# Minibinder design against PG33

The target is PG33, from Bacteroidales.

Target sequence: MKAEGDNPMVVNHVSDSCIGAPVYFFFTLNTARLTDVSQKLNLDELARVAKKYDLHVRVTGAADSSTGTSGINDSLSQSRANFIVSELKQRGIPAERITKISRGGIADHLPTEANRHTKVELF

Starting binder sequence: MKEKMEEIIKKQKKFLKMFRNDPDFYPILKFMLRAMARHFKDQGATVEEVVELFQKLLPDLLKDISKEELEEIYKDV

Every structure and outcome here comes from computation, and none has been measured in an experiment.

Candidate 1. F15S and M18L alter the binder's first helix, where Phe15 contacts target Phe26 and Gln39, and Met18 contacts target Phe26 and Ala114. The pair is computed to be favorable, and this becomes the template, the design on which further swaps are made. Ser15 keeps only target Phe26, while Leu18 adds target Pro111 and Glu113. Branched leucine may fill this patch better, though neither swap is tested alone.

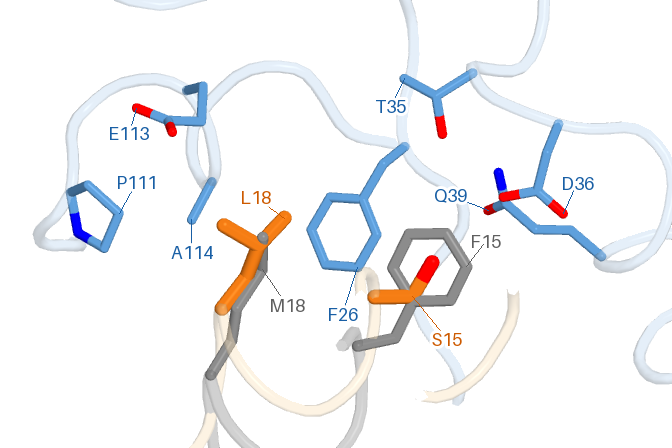
F15S and M18L near target Phe26, Gln39, Pro111 and Ala114, with old side chains gray, new ones orange and target residues blue. Only one of the repeated predictions is pictured each time, with dashes for its possible hydrogen bonds; the text goes by what most predictions agree on, which may be fewer bonds.

Candidate 2. L18K replaces that leucine, and F31M replaces a second-helix ring lying against target Cys18, Val23, Glu45 and Leu46. Predicted binding is much weaker. Lys18 loses target Pro111 and Glu113, and Met31 loses target Cys18 and Leu46. Both flexible chains probably cover these largely nonpolar patches less well.

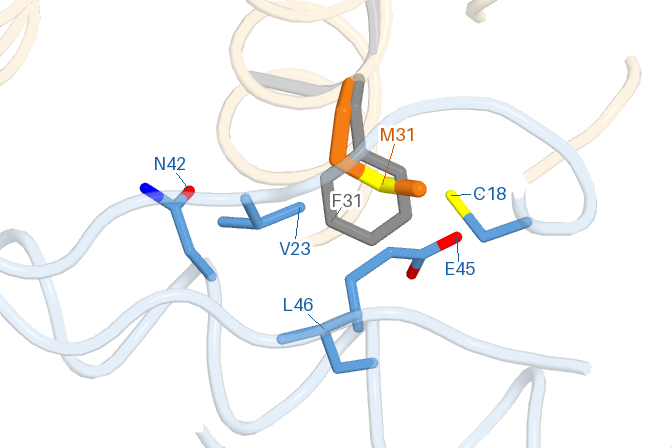
F31M beside target Cys18, Val23, Glu45 and Leu46.

Candidate 3. S15V changes the serine touching target Phe26, and F31Y adds a hydroxyl to the ring by target Val23 and Leu46. The result is computed to be strongly unfavorable. Val15 adds target Gln39 and Tyr31 keeps the same four partners, so the contacts offer little explanation. Burying a hydroxyl could be costly.

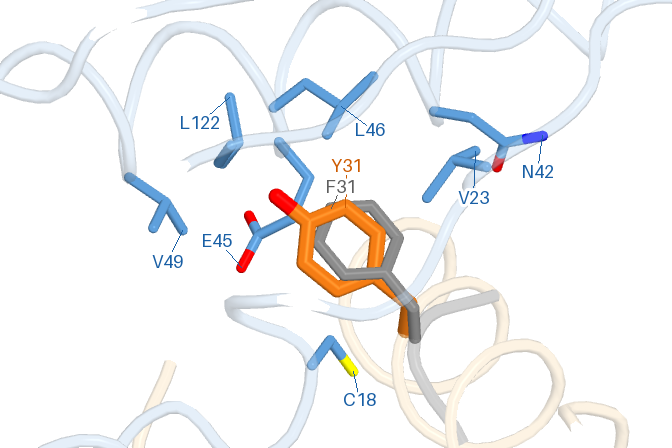
F31Y among target Cys18, Val23, Glu45 and Leu46.

Candidate 4. R34A removes a second-helix arginine that forms a salt bridge with target Glu45 and a hydrogen bond to the target's Ser15 backbone. D76K changes a fourth-helix residue grazing that serine. Predicted binding is about the same, and the template stays. Neither new residue holds a steady contact. The arginine's bonds may be offset by repulsion from nearby target Arg48.

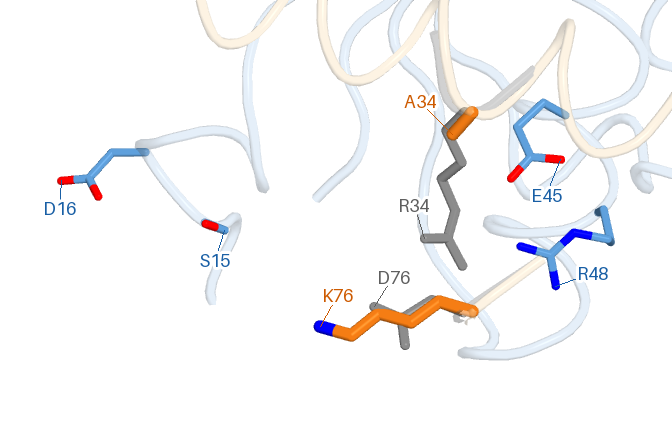
R34A and D76K near target Ser15, Glu45 and Arg48.

Candidate 5. D24K reverses a loop charge resting on target Pro22, while R34Y replaces the arginine paired with target Glu45. The pair is computed to be neutral and is not kept. Lys24 still meets the proline, and Tyr34 lies against target Val14 and Ser15, hydrogen bonding to the valine's backbone. The salt bridge again seems dispensable.

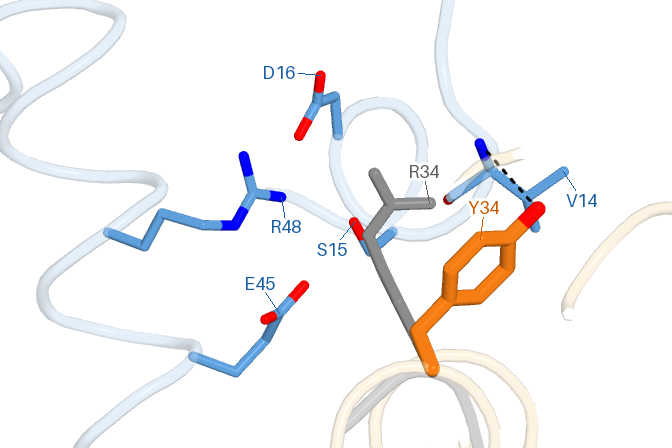
R34Y with target Val14, Ser15, Glu45 and Arg48.

Candidate 6. F31L replaces the ring contacting target Cys18, Val23, Glu45 and Leu46, and R38Y removes the second helix's other salt bridge to target Glu45. This candidate is predicted to bind far more weakly. Leu31 trades target Cys18 for Asn42, and Tyr38 touches only target Arg48. Losing either the flat ring or the charge pair could be responsible.

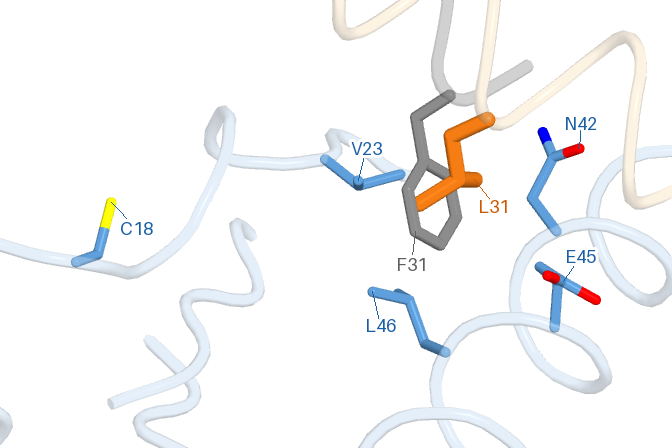
F31L beside target Cys18, Val23, Asn42 and Leu46.

Candidate 7. K30I changes a second-helix lysine with no steady contact in the template, and F31Q puts an amide in place of the ring against target Val23 and Leu46. The swaps are computed to be highly unfavorable. The model cannot place the binder reliably, so new contacts are unknown. Polar glutamine plausibly suits this nonpolar patch poorly.

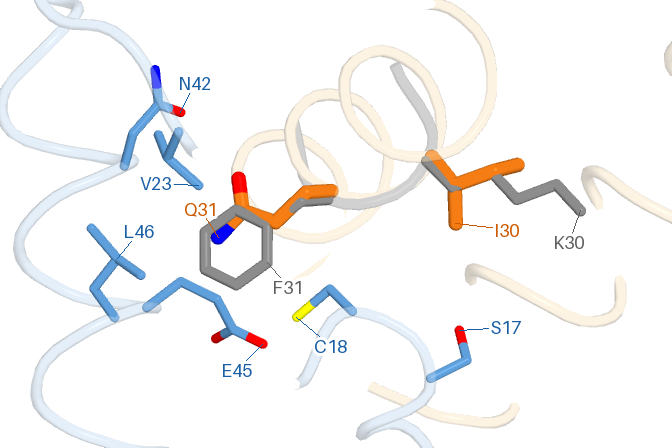
K30I and F31Q near target Ser17, Cys18, Val23 and Leu46.

Candidate 8. K11Y replaces a first-helix lysine touching target Asp36, and R34K shortens the side chain bridging to target Glu45. Predicted binding weakens greatly. Tyr11 contacts target Asp36 and Gln39 and hydrogen bonds to target Thr35, while Lys34 pairs with target Asp16. Since position 34 tolerates other swaps, losing the positive charge beside Asp36 is the likelier cause.

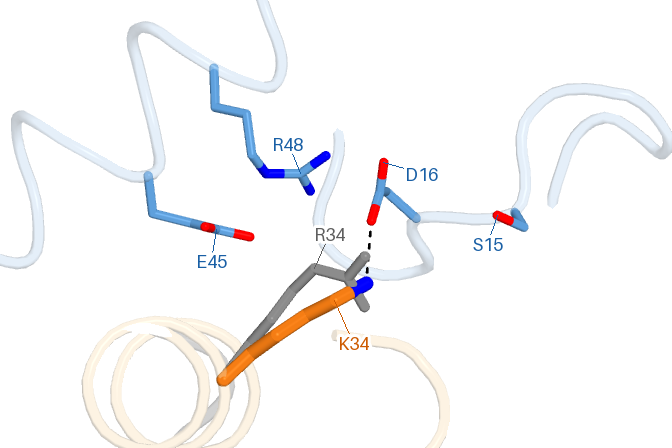
R34K with target Ser15, Asp16, Glu45 and Arg48.

Candidate 9. L18T shrinks the leucine covering target Phe26, Pro111, Glu113 and Ala114, and R34K again replaces a partner of target Glu45. The combination is computed to be very unfavorable. No dependable bound structure emerges. Threonine may be too short and polar for the leucine's patch, although its effect is not isolated.

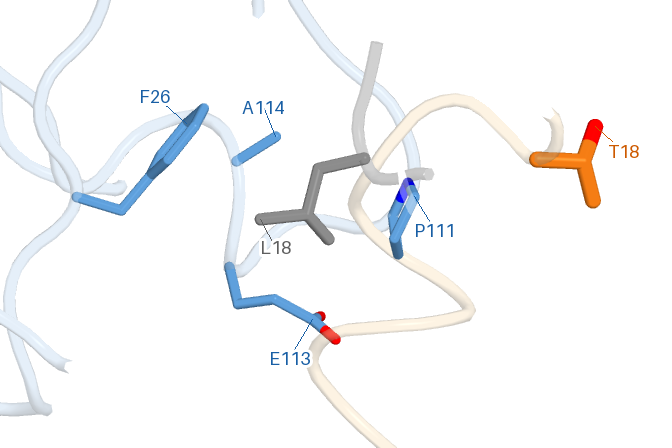
L18T laid onto the template's pose, near target Phe26, Pro111, Glu113 and Ala114.

Candidate 10. K2E and I8F both fall in the first helix, where Lys2 has no steady contact and Ile8 touches target Leu41. The design is predicted to bind much more weakly. Glu2 stays clear of the target and Phe8 keeps Leu41, but binder Gln12 loses its packing against target Ser38. The larger ring may disturb the helix's seating.

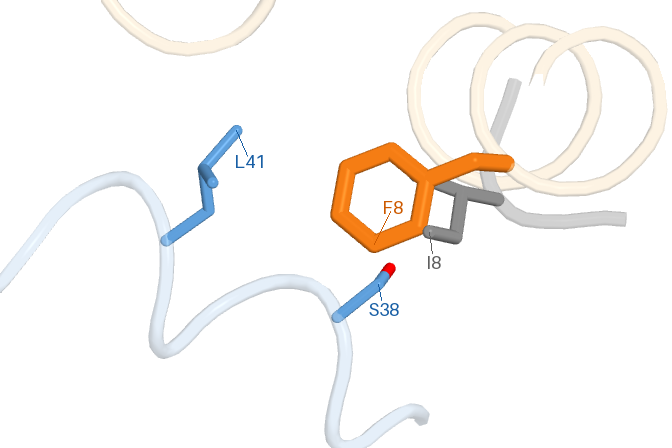
I8F beside target Ser38 and Leu41.

Candidate 11. D22R changes a loop residue that brushes target His109, and F31Y again modifies the ring by target Cys18 and Leu46. The computed effect is strongly unfavorable. Arg22 hydrogen bonds to target Tyr24 and His109. Tyr31 loses target Cys18 but bonds to the backbone of target Asn42 and Leu46. With both Tyr31 candidates faring poorly, the hydroxyl may be a poor fit even when bonded.

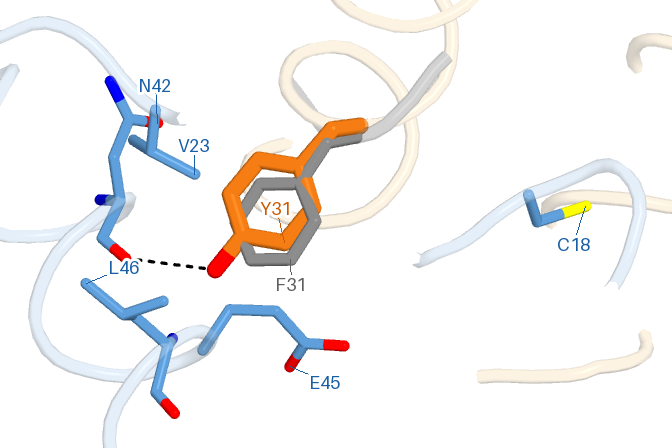
F31Y with target Cys18, Val23, Asn42 and Leu46.

Candidate 12. K11Q removes the charge beside target Asp36, and A35K lengthens a small second-helix residue lying against target Glu45. Far weaker binding is predicted. The binder's placement is too uncertain to assign contacts. Lysine may not fit where alanine sits so close to the target, and the lost charge at position 11 could also matter.

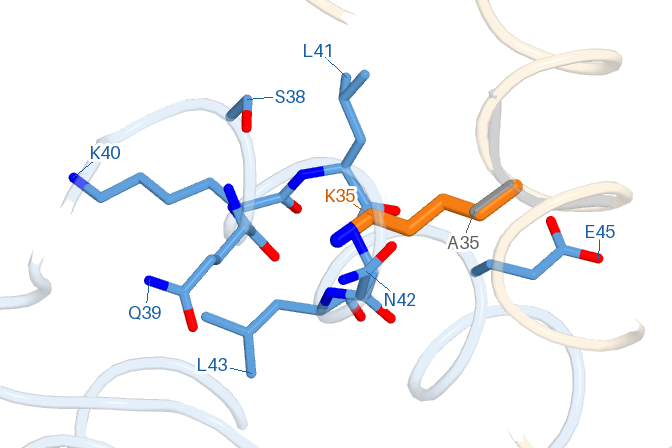
A35K laid onto the template's pose, near target Leu41, Asn42 and Glu45.

Candidate 13. I8L and K11R are conservative swaps at the residues touching target Leu41 and Asp36, respectively. Together they are computed to be very unfavorable. Both contacts persist, and Arg11 even forms a salt bridge with Asp36, so the contacts do not explain the result. Positive charge at position 11 is apparently not enough by itself.

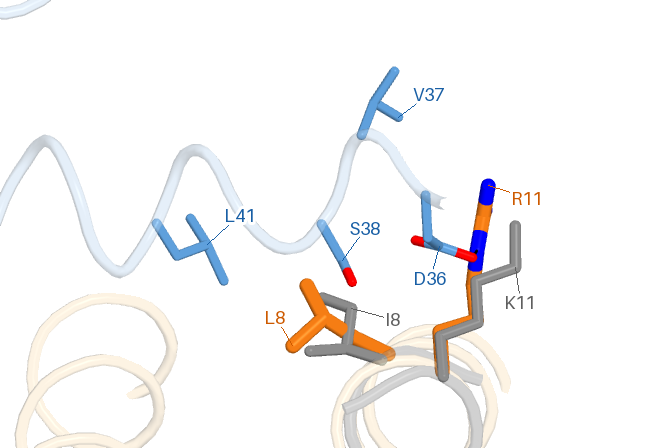
I8L and K11R beside target Asp36 and Leu41.

Candidate 14. Q12F replaces a first-helix glutamine that hydrogen bonds to target Asn42 and the target's Ser38 backbone. D76N neutralizes the aspartate grazing target Ser15. The candidate is predicted to bind far more weakly. The binder shifts, with Phe12 against target Ser38, Leu41 and Asn42, and Asn76 against target Ser15. A ring cannot replace the glutamine's hydrogen bonds, which probably help position the helix.

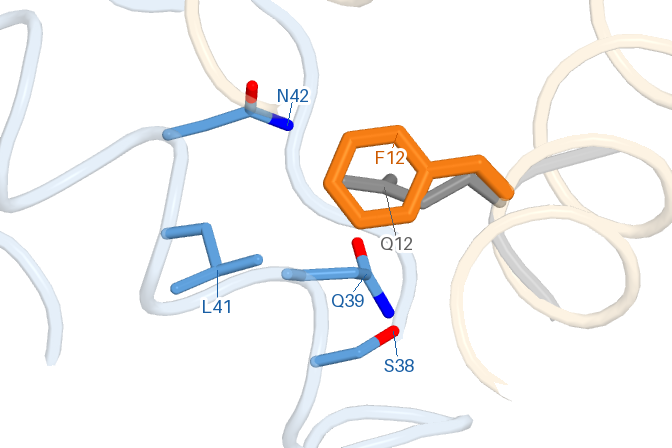
Q12F among target Ser38, Gln39, Leu41 and Asn42.

Candidate 15. F31H changes the ring next to target Val23 and Leu46, and R34K changes the arginine bridging to target Glu45. This is computed to be unfavorable, though less so than the other candidates altering Phe31. His31 keeps all four partners and bonds to the target's Asn42 backbone, while Lys34 touches Glu45 without a salt bridge. Histidine may preserve the flat shape while being too polar.

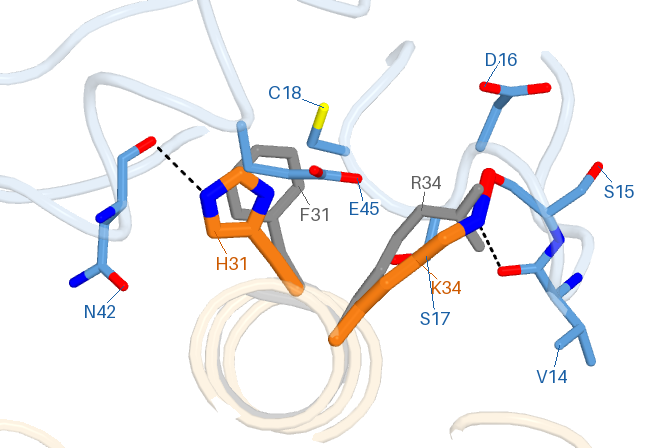
F31H and R34K near target Ser15, Cys18, Asn42 and Glu45.

Candidate 16. L18E puts a charge in place of the leucine on target Phe26, Pro111, Glu113 and Ala114, and D22E lengthens the loop residue brushing target His109. Predicted binding is much weaker. The binder moves, and neither glutamate keeps a steady contact. A carboxylate is probably unwelcome on a mostly nonpolar patch that already borders an acid.

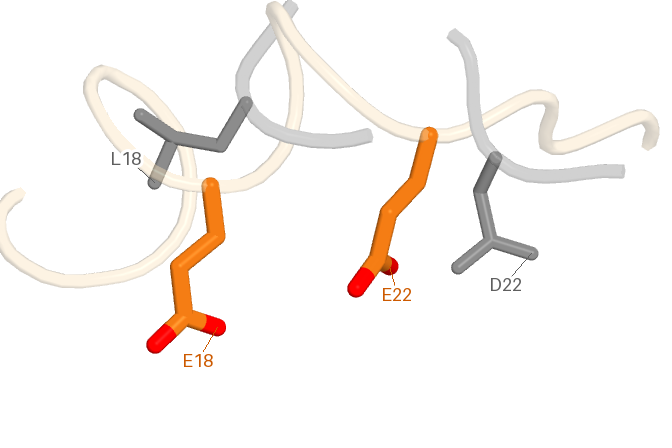
L18E and D22E, with the template laid onto the new pose and no target residue close enough to draw.

Candidate 17. F19A removes a first-helix ring contacting target Tyr24, Phe26 and His109, and D60E changes a loop residue with no steady contact. This design is predicted to bind more tightly and becomes the template. Ala19 only grazes Tyr24 and Phe26, and Glu60 remains free. However, binder Asn21 now hydrogen bonds to the target's Leu110 backbone, and binder Asp22 to target Tyr24. Removing bulk may let that loop settle closer, though the swaps are not separated.

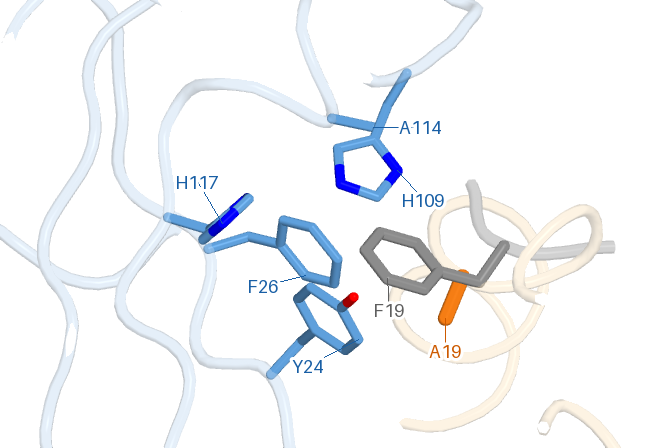
F19A beside target Tyr24, Phe26 and His109.

Candidate 18. S15F and L18M restore the starting residues where Ser15 touches target Phe26 and Leu18 covers target Phe26, Pro111, Glu113 and Ala114. The reversal is computed to be unfavorable. Phe15 adds target Asp36 and Gln39, but Met18 loses target Pro111, and binder Ile8, Gln12 and Asn21 each lose a contact. As candidate 1 also suggests, the bulkier pair may keep the helix from seating well.

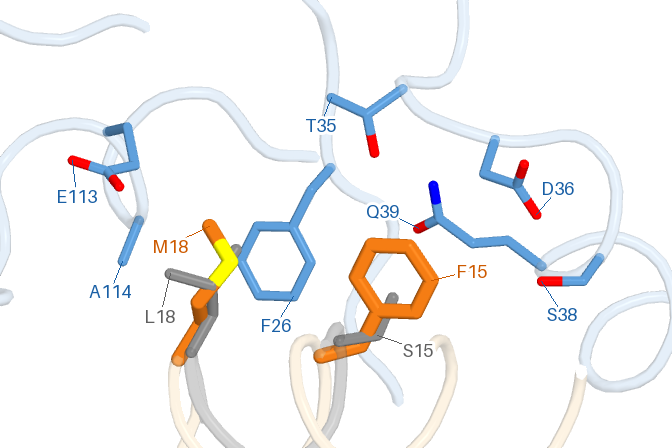
S15F and L18M near target Phe26, Asp36, Gln39 and Ala114.

The best design is candidate 17, carrying F15S, M18L, F19A and D60E. It is predicted to bind far more tightly than the starting binder, and its interface is modelled with confidence.

Final binder sequence: MKEKMEEIIKKQKKSLKLARNDPDFYPILKFMLRAMARHFKDQGATVEEVVELFQKLLPELLKDISKEELEEIYKDV

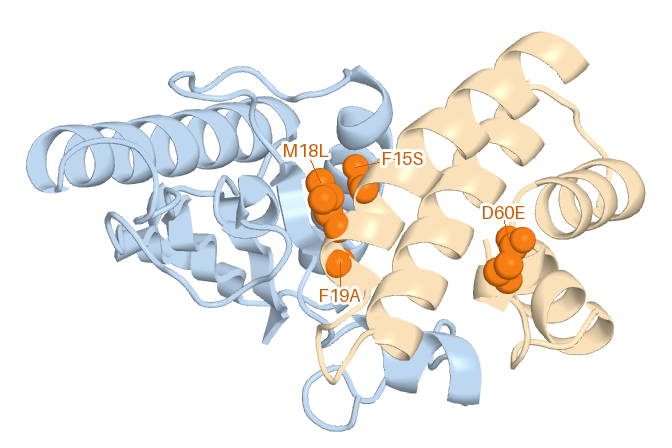
The final complex, with the target pale blue, the binder pale orange and side chains that differ from the start as orange spheres.

For PG33, the predictions favor two nonpolar anchors on the binder: Phe31 against target Cys18, Val23 and Leu46, and Leu18 against target Phe26, Pro111 and Ala114. They also favor small residues at binder positions 15 and 19, where extra contacts from large rings bring no computed benefit. Because swaps come in pairs, these preferences are inferences.

Around the anchors, the predictions support keeping binder Ile8 on target Leu41, Lys11 by target Asp36, Gln12 bonded to target Asn42, and a small Ala35 and charged Arg38 by target Glu45. Binder Asn21 and Asp22 supply loop hydrogen bonds, while positions 24, 34 and 76 appear more tolerant. The changes to avoid are polar or charged residues at position 18, any tested replacement of Phe31, and added bulk at positions 8, 12 and 35.